# Substitutions in a minibinder against a Bacteroides lipocalin family protein

The target is a lipocalin family protein from Bacteroides: MRTIISIILFCLCCSINAQTNTTSSNLLVGTWTFTDNESEKADDCFTKYRFVFQQDNKCSYWHDIGRISTGKSNYHRLIFEGLYDYQNIKKEIIIYINGDKDDILKIIIIKLSNDILIISDEAGNQMNLHKEQ

The starting binder is an 86-residue minibinder: MKKEEAIKIMKKVLKHPKVKEILKKRGNYKAADIEYKEEDGFIIVEAIFFKLGKPPKRYYLNLNNNVFTDEDGEVLIYFFFLLSLS

Co-folded model of the target and the binder:
Amino acid sequence: MRTIISIILFCLCCSINAQTNTTSSNLLVGTWTFTDNESEKADDCFTKYRFVFQQDNKCSYWHDIGRISTGKSNYHRLIFEGLYDYQNIKKEIIIYINGDKDDILKIIIIKLSNDILIISDEAGNQMNLHKEQ
Amino acid sequence: MKKEEAIKIMKKVLKHPKVKEILKKRGNYKAADIEYKEEDGFIIVEAIFFKLGKPPKRYYLNLNNNVFTDEDGEVLIYFFFLLSLS
């Protein structure tokens, strides 16, 4: 995926320019995924759920759909994109969908480390995501 | 009814406070896609909503009877004003 290479290069550039931001607070920046191989197994279908959080406060959420038998995802569905505000003290991510301050998704952070992101929405739906690198 | 009009009506339905409340309680935050469908003489508009880490859920507005349902056919809301508009 060419996007991963661009993200890595961007992170190195941000390292150079991180005088205004705390780089340790950037644990969230990156691509986080969870692959569901079970819900549609009878149809030979998997879904990879993918959050992308960028240094410039842009984010996106995708469903990457593929066939279990081939292990390849050929359909990448953008579900939403927006701007996010990482509220570290509250352990929350506030997403403004399409940058609209009236279209808000609040995400509760249960755990954030270098390689694990566990989040929940306000309805109790939980995702256990791993960082892609 | 034109496709564009049907989609516009569904967009208004999705912004209705009661619809927003029902969808939020079900863990649905944003329509990923809104599609016009014509099935068996009915004008149907489909809205596809994501859930975190789960397959999306589909919701339907039947413009012949102004009924908003989930994908299992459960009636969520009847809209009187849509009947007067169509």

The site lies mostly on the target's β-strands, where hydrophobic side chains sit among charged and polar ones. From the binder's first strand, K30 and A32 rest on target I97 and I79, respectively, and D33 forms a salt bridge with target R77. Binder F50, on the second strand, meets target Y61, I79 and F80. The binder loop that follows, including L52 through P56, reaches target F51, Y61, H63, D121, N125 and M127.

All structures and effects on binding described here are computational predictions, and none has been measured. Each step changes the parent sequence, meaning the best design up to that point.

## Step 1: L52I

Is predicted binding worse or better with L52I? Worse, so the leucine stays.

Binder L52 sits in a loop against target F51, D121 and M127. With isoleucine, the binder cannot be placed reliably on the target. The two side chains are equally large, but isoleucine branches closer to the backbone, which suggests that shape matters here.

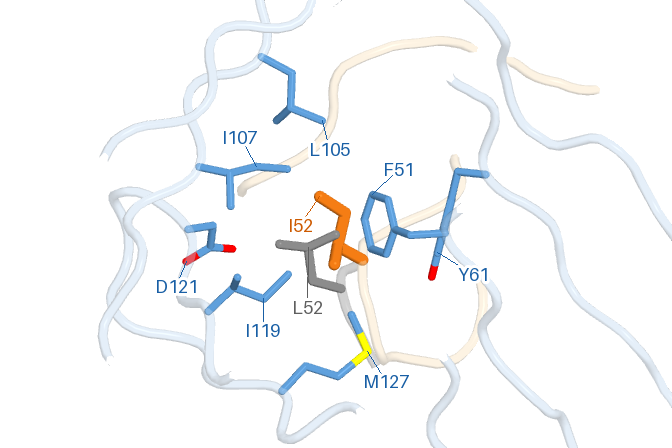
L52I is shown with the old side chain in gray, the new one in orange and target residues, including F51, D121 and M127, in blue. Dashes in these pictures mark polar contacts in a single prediction; the discussion ignores those that don't recur across predictions.

## Step 2: K54F

Is K54F harmful or helpful to the complex? It is predicted to be harmful and is dropped.

In the same loop, binder K54 hydrogen-bonds to target N125. A phenylalanine side chain cannot make that bond and brings a bulky ring to a polar contact. That may be why the variant has no dependable binding arrangement.

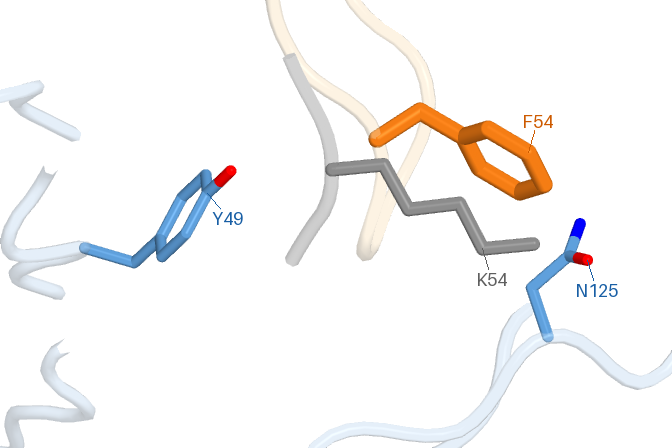
K54F is shown beside target Y49 and N125.

## Step 3: Y29R+I48Y+F50E+G53Y

Is Y29R+I48Y+F50E+G53Y favourable or unfavourable for binding? The prediction is unfavourable, and the parent sequence stands.

In the parent, binder Y29 contacts target L105, D121 and E122, binder I48 grazes target R77, and the backbone of binder G53 hydrogen-bonds to target Y61. The variant's position on the target is uncertain. Putting a charge where binder F50 meets hydrophobic residues is a plausible cause, but the four effects cannot be separated.

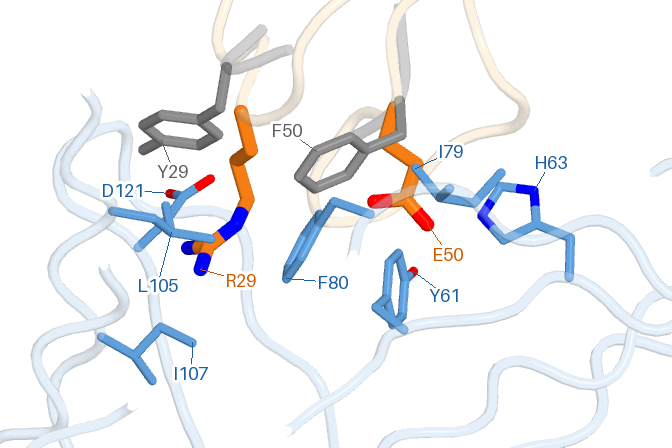
Y29R and F50E are laid onto the earlier pose, near target Y61, I79, F80, L105 and D121.

## Step 4: F50Y

Is F50Y expected to increase affinity? No, a decrease is expected, so F50 is retained.

Tyrosine adds only a hydroxyl to the ring lying against target Y61, I79 and F80, yet no convincing complex emerges. Burying a hydroxyl without a hydrogen-bond partner is costly, which may be the difficulty here.

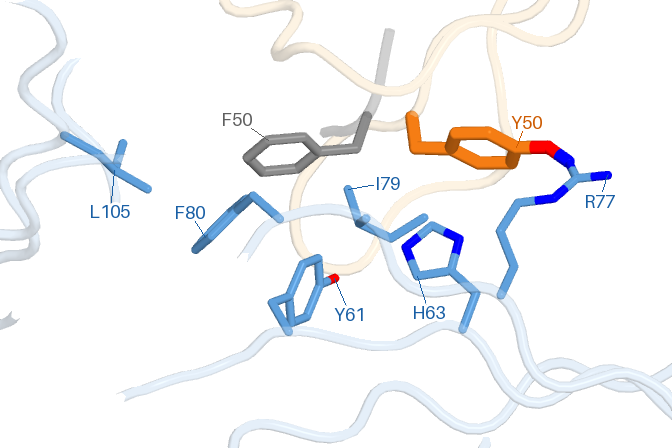
F50Y is shown among target residues including Y61, I79 and F80.

## Step 5: P56R

Is it true that P56R would impair recognition of the target? Yes, recognition is predicted to suffer, and the proline stays.

Binder P56 rests on target H63 and restricts the loop's backbone. With arginine, the binder's placement becomes unreliable. A looser loop could be responsible, as could an added positive charge near target R77.

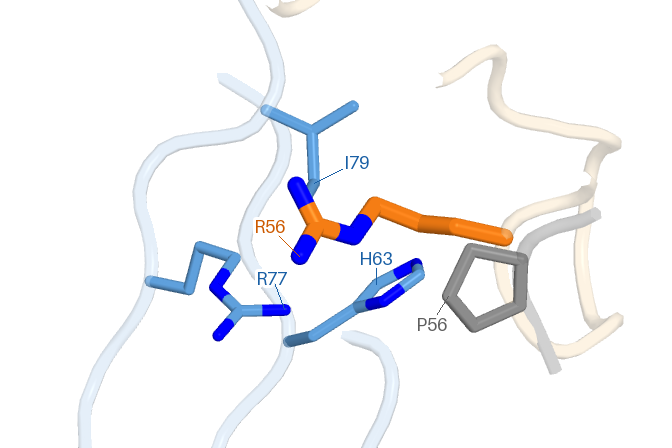
P56R is shown with target H63, R77 and I79.

## Step 6: Y29R

Does the Y29R variant bind more tightly than the parent sequence? No, its predicted binding is weaker, and it is set aside.

Binder Y29, in a loop, lies against target L105 and D121 and hydrogen-bonds to target D121 and the E122 backbone. Arginine could in principle pair with the aspartate, but no trustworthy arrangement is found. The ring's packing may matter more in this parent than an extra charge.

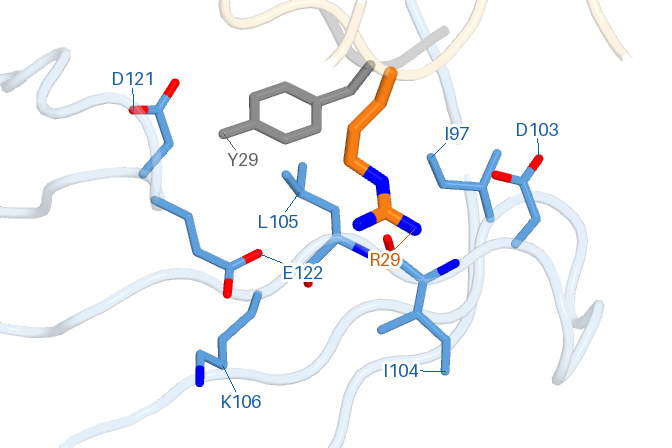
Y29R is laid onto the earlier pose, near target L105, D121 and E122.

## Step 7: A32G

Is predicted binding worse or better with A32G? Far better, and this variant becomes the parent sequence.

Binder A32 rested on target I79, whereas glycine only brushes target I79, F80 and N98. The gains appear in its neighbours on the first strand. Binder K30 adds a hydrogen bond to the backbone of target I104 and contact with target L105, while binder D33 now leans on target L78. Binder Y29 gives up its packing against target L105 and D121.

Removing a methyl group probably lets the strand settle differently against the target. A smaller residue can help by making room for others.

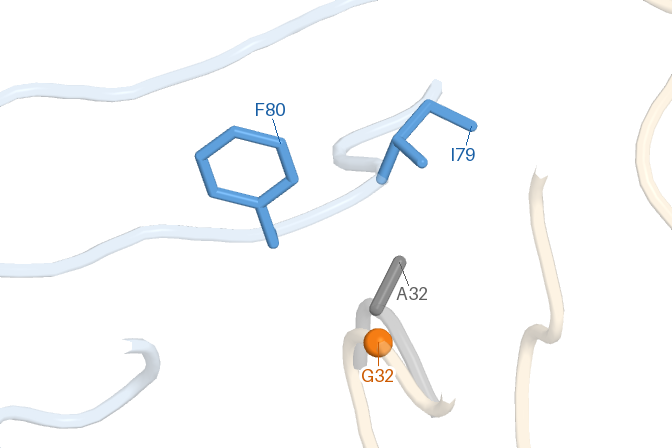
A32G is shown near target I79 and F80, with the old binder laid onto the new pose.

## Step 8: I48M

Is I48M harmful or helpful to the complex? It is predicted to be very harmful, so I48 remains.

Binder I48, on the second strand, now sits against target R77 and I79. Methionine holds no lasting contact, and the binder shifts. The contacts just gained by binder K30 and D33 disappear, although binder Y29 and L52 find new ones. The compact, β-branched isoleucine may brace the strand better than a flexible chain can.

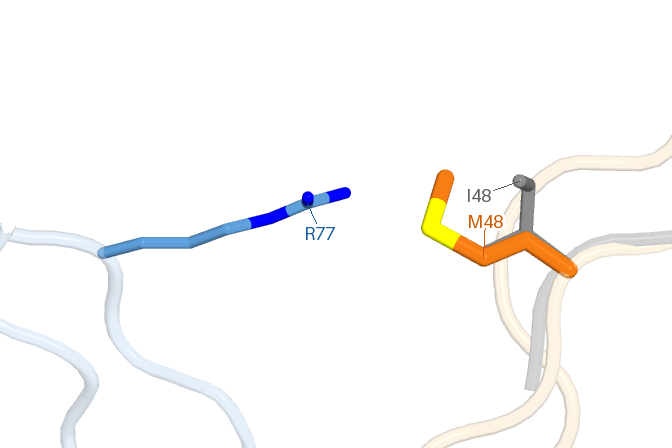
I48M is shown near target R77, with the old binder laid onto the new pose.

## Step 9: K11R+D33N+Y60F+N65D

Is K11R+D33N+Y60F+N65D favourable or unfavourable for binding? It is predicted to be favourable, and all four substitutions enter the parent sequence.

Of these binder positions, only 33 steadily touches the target. Asparagine preserves the aspartate's packing against target L78 and its backbone-to-backbone hydrogen bond with target I79. Elsewhere, the backbone of binder K54 gains a hydrogen bond to target Y49. These contacts do not reveal which substitution is responsible.

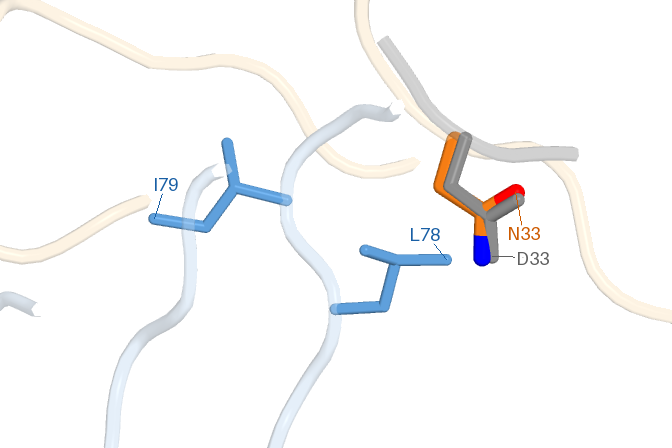
D33N is shown beside target L78 and I79.

## Step 10: K30H+I48F+L52F+K54I

Is K30H+I48F+L52F+K54I expected to increase affinity? No, a large decrease is expected, and none of it is kept.

Binder H30 still touches target L105, but loses the lysine's salt bridge to target D103, its hydrogen bond to target I104 and its contact with target I97. Binder F48 reaches target I79, F80, I97 and L105, and binder F52 meets target F51, I119 and M127. Meanwhile, the loop's backbone hydrogen bonds to target Y49 and Y61 vanish. The new hydrophobic packing apparently cannot make up for the polar contacts lost.

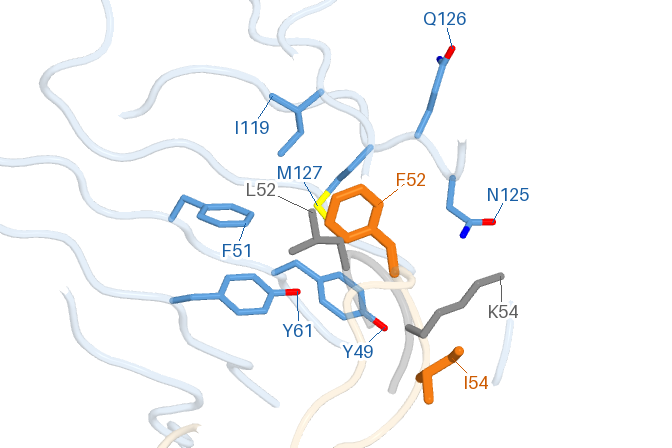
L52F and K54I are shown with target residues including Y49, F51, Y61, I119 and M127.

## Step 11: I48A+K51S+K54A+R58A

Would I48A+K51S+K54A+R58A impair recognition? Yes, severely, according to the prediction, so the parent sequence is unchanged.

Alanines at binder positions 48 and 58 hardly reach target R77, and packing from position 48 onto target I79 fades too. Binder position 54 loses its hydrogen bond to target Y49, while position 51 stays peripheral. Removing binder R58 relieves a like-charge pairing with target R77, and binder E46 gains a salt bridge there, but the lost contacts seem to outweigh both benefits.

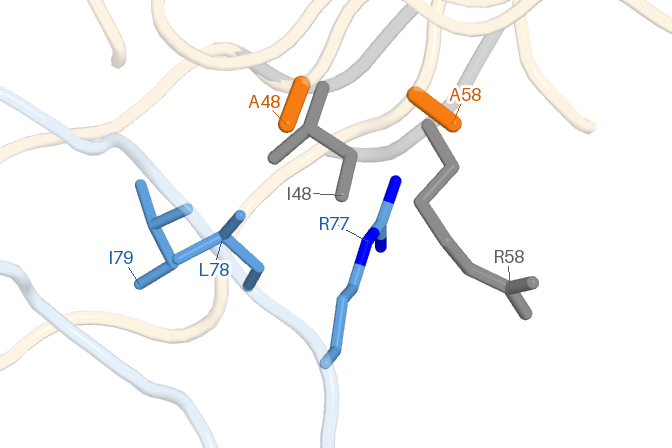
I48A and R58A are shown with target R77, L78 and I79.

## Step 12: G32S+I48L+F50Y+R58H

Does G32S+I48L+F50Y+R58H give tighter binding than the parent sequence? No, computed binding is much weaker, and the variant is discarded.

Binder S32, L48 and H58 make no consistent target contact. Binder Y50 meets target H63 and I79, leaving target F80, I97 and L105, and binder N33 loses its hold on target L78 and I79. F50Y was unfavourable alone in an earlier parent, so it may contribute, but its share is unknown.

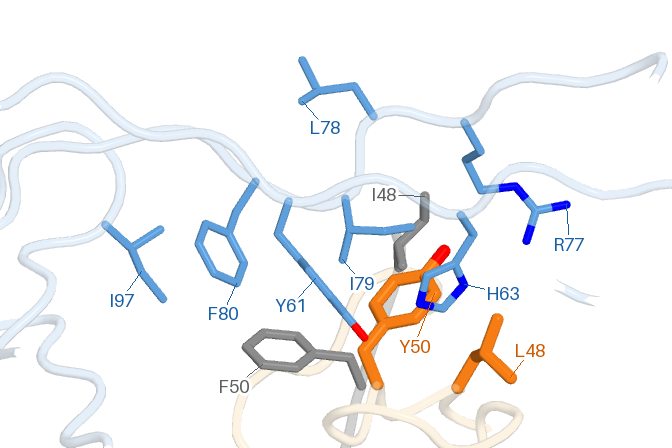
F50Y and I48L are shown with target residues including H63, R77, I79 and F80.

## Step 13: K30R+F50L+L52F+P56I

Is predicted binding worse or better with K30R+F50L+L52F+P56I? Far worse, so the parent sequence carries on.

Each substitution preserves charge or nonpolar character, yet the complex cannot be modelled with confidence. All four original residues touch the target, with binder F50 on target I79, F80, I97 and L105. Reshaping them together probably spoils the fit.

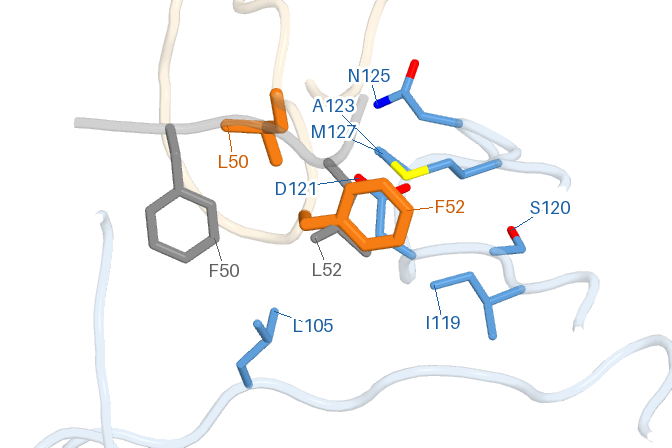
L52F and F50L are shown with target residues including L105, I119, D121 and M127.

## Step 14: L85E

Is L85E harmful or helpful to the complex? Neither; it is predicted to be roughly neutral and is not carried forward.

Binder position 85 lies in the third helix, where neither leucine nor glutamate keeps contact with the target. That likely explains why such a large chemical change matters so little.

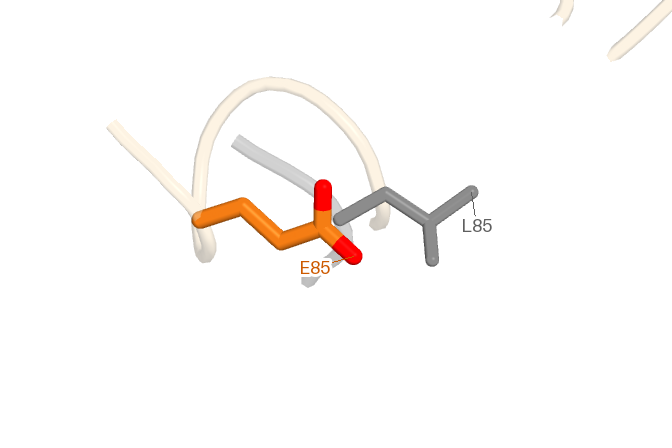
L85E is shown with the old binder laid onto the new pose and no target residue close enough to draw.

## Step 15: N33M+F50R+G53P+R58M

Is N33M+F50R+G53P+R58M favourable or unfavourable for binding? It is predicted to be strongly unfavourable and is rejected.

The variant has no reliable placement, so the old contacts are the only guide. Binder R50 would put a charge on the target's hydrophobic patch. Proline could distort the backbone through which binder G53 bonds to target Y61. The methionines also replace residues touching target R77, L78 and I79, so blame may be shared.

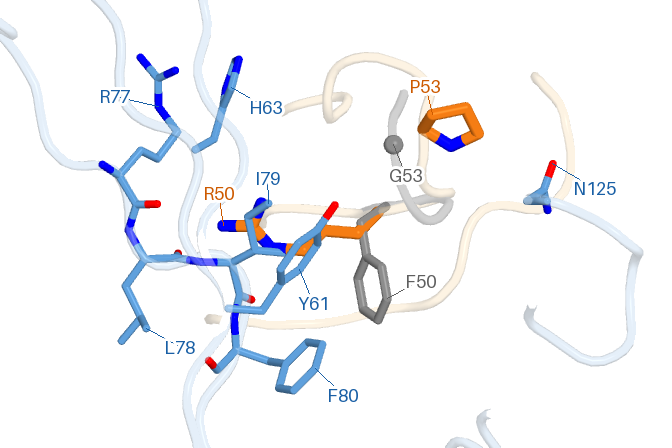
F50R and G53P are laid onto the earlier pose, near target Y61, I79 and F80.

## Step 16: P56Y

Is P56Y expected to increase affinity? No, a large decrease is expected, and P56 is kept.

The proline's contact with target H63 is lost, tyrosine finds no stable partner, and the binder sits differently. Arginine also fared worse here, which suggests that the loop depends on proline's small size or its constrained backbone.

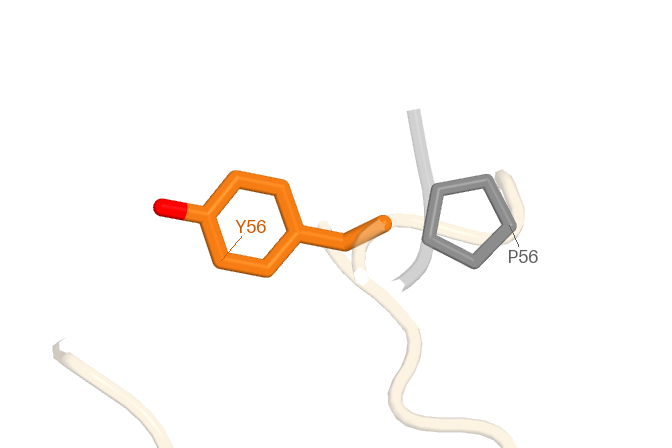
P56Y is shown with the old binder laid onto the new pose and no target residue within drawing range.

## Step 17: N33K+P55K+P56V+V67I

Is it true that N33K+P55K+P56V+V67I would impair recognition? Yes, predicted recognition falls sharply, and the parent sequence stays.

In the parent, binder N33 lies along target L78 and I79, binder P55 skims target Y49, and binder P56 rests on target H63. Binder V67 has no regular contact. Where the variant would sit is unclear. Losing both prolines may loosen the loop, and lysine at binder position 33 may be repelled by target R77.

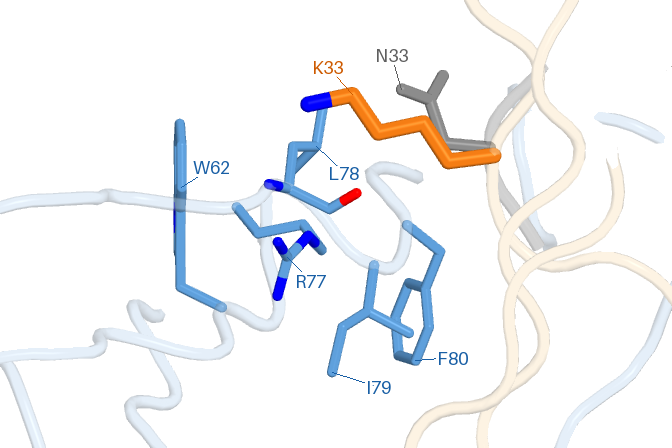
N33K is laid onto the earlier pose, near target R77, L78 and I79.

## Step 18: F50L

Does the F50L variant bind more tightly than the parent sequence? No, modelled binding is much weaker, so phenylalanine remains.

Binder L50 keeps target I79 and F80 but no longer reaches target I97 and L105. Binder K54 loses its bond to target Y49, and binder R58 its packing on target R77, although binder Y29 and P56 gain contacts. Leucine appears too small to span the patch that the ring covers.

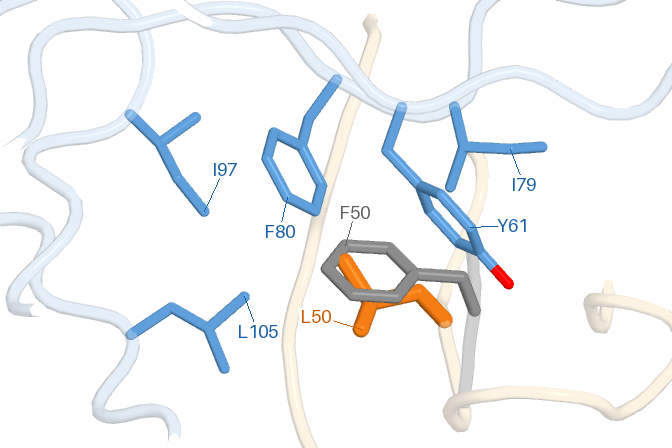
F50L is shown with target Y61, I79, F80, I97 and L105.

## The resulting design

The best design carries K11R+A32G+D33N+Y60F+N65D. It is predicted to bind far better than the starting binder, and its interface is modelled with confidence.

Its sequence is: MKKEEAIKIMRKVLKHPKVKEILKKRGNYKAGNIEYKEEDGFIIVEAIFFKLGKPPKRYFLNLNDNVFTDEDGEVLIYFFFLLSLS

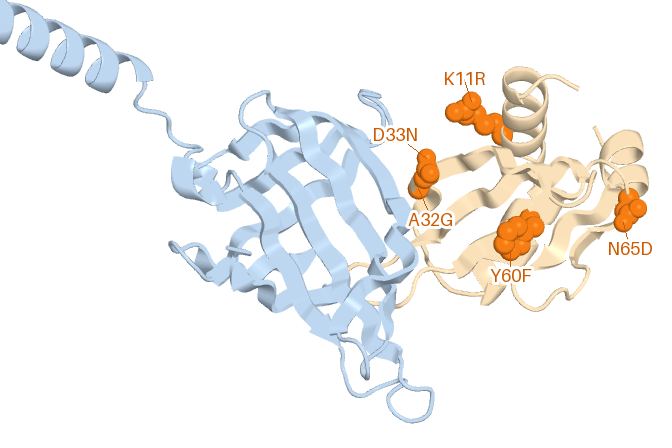
The whole final complex is shown with the target in pale blue, the binder in pale orange and side chains that differ from the start as orange spheres.

## What this target wants from a binder

The predictions favour closely fitted hydrophobic side chains at three binder positions. Phenylalanine at 50 spans target I79, F80, I97 and L105. Isoleucine at 48 sits against target R77 and I79, and leucine at 52 against target F51, Y61, D121 and M127. Even the conservative substitutions F50Y, F50L, I48M and L52I each weaken predicted binding.

On the binder's first strand, they favour glycine over alanine at 32, the only substitution that helps when tried alone. Beside it, binder K30 pairs with target D103 and bonds to the backbone of target I104, while binder N33 bonds backbone to backbone with target I79.

In the binder's loop, they favour proline at 56 against target H63, with binder G53 and K54 making backbone hydrogen bonds to target Y61 and Y49, respectively. Binder R58 lies against target R77 despite their like charges. Support for binder K30, N33, G53 and R58 is less direct, because they change only in combinations.

The predictions argue against polar groups at binder position 50, bulky replacements in the loop, and trimming several contact residues at once.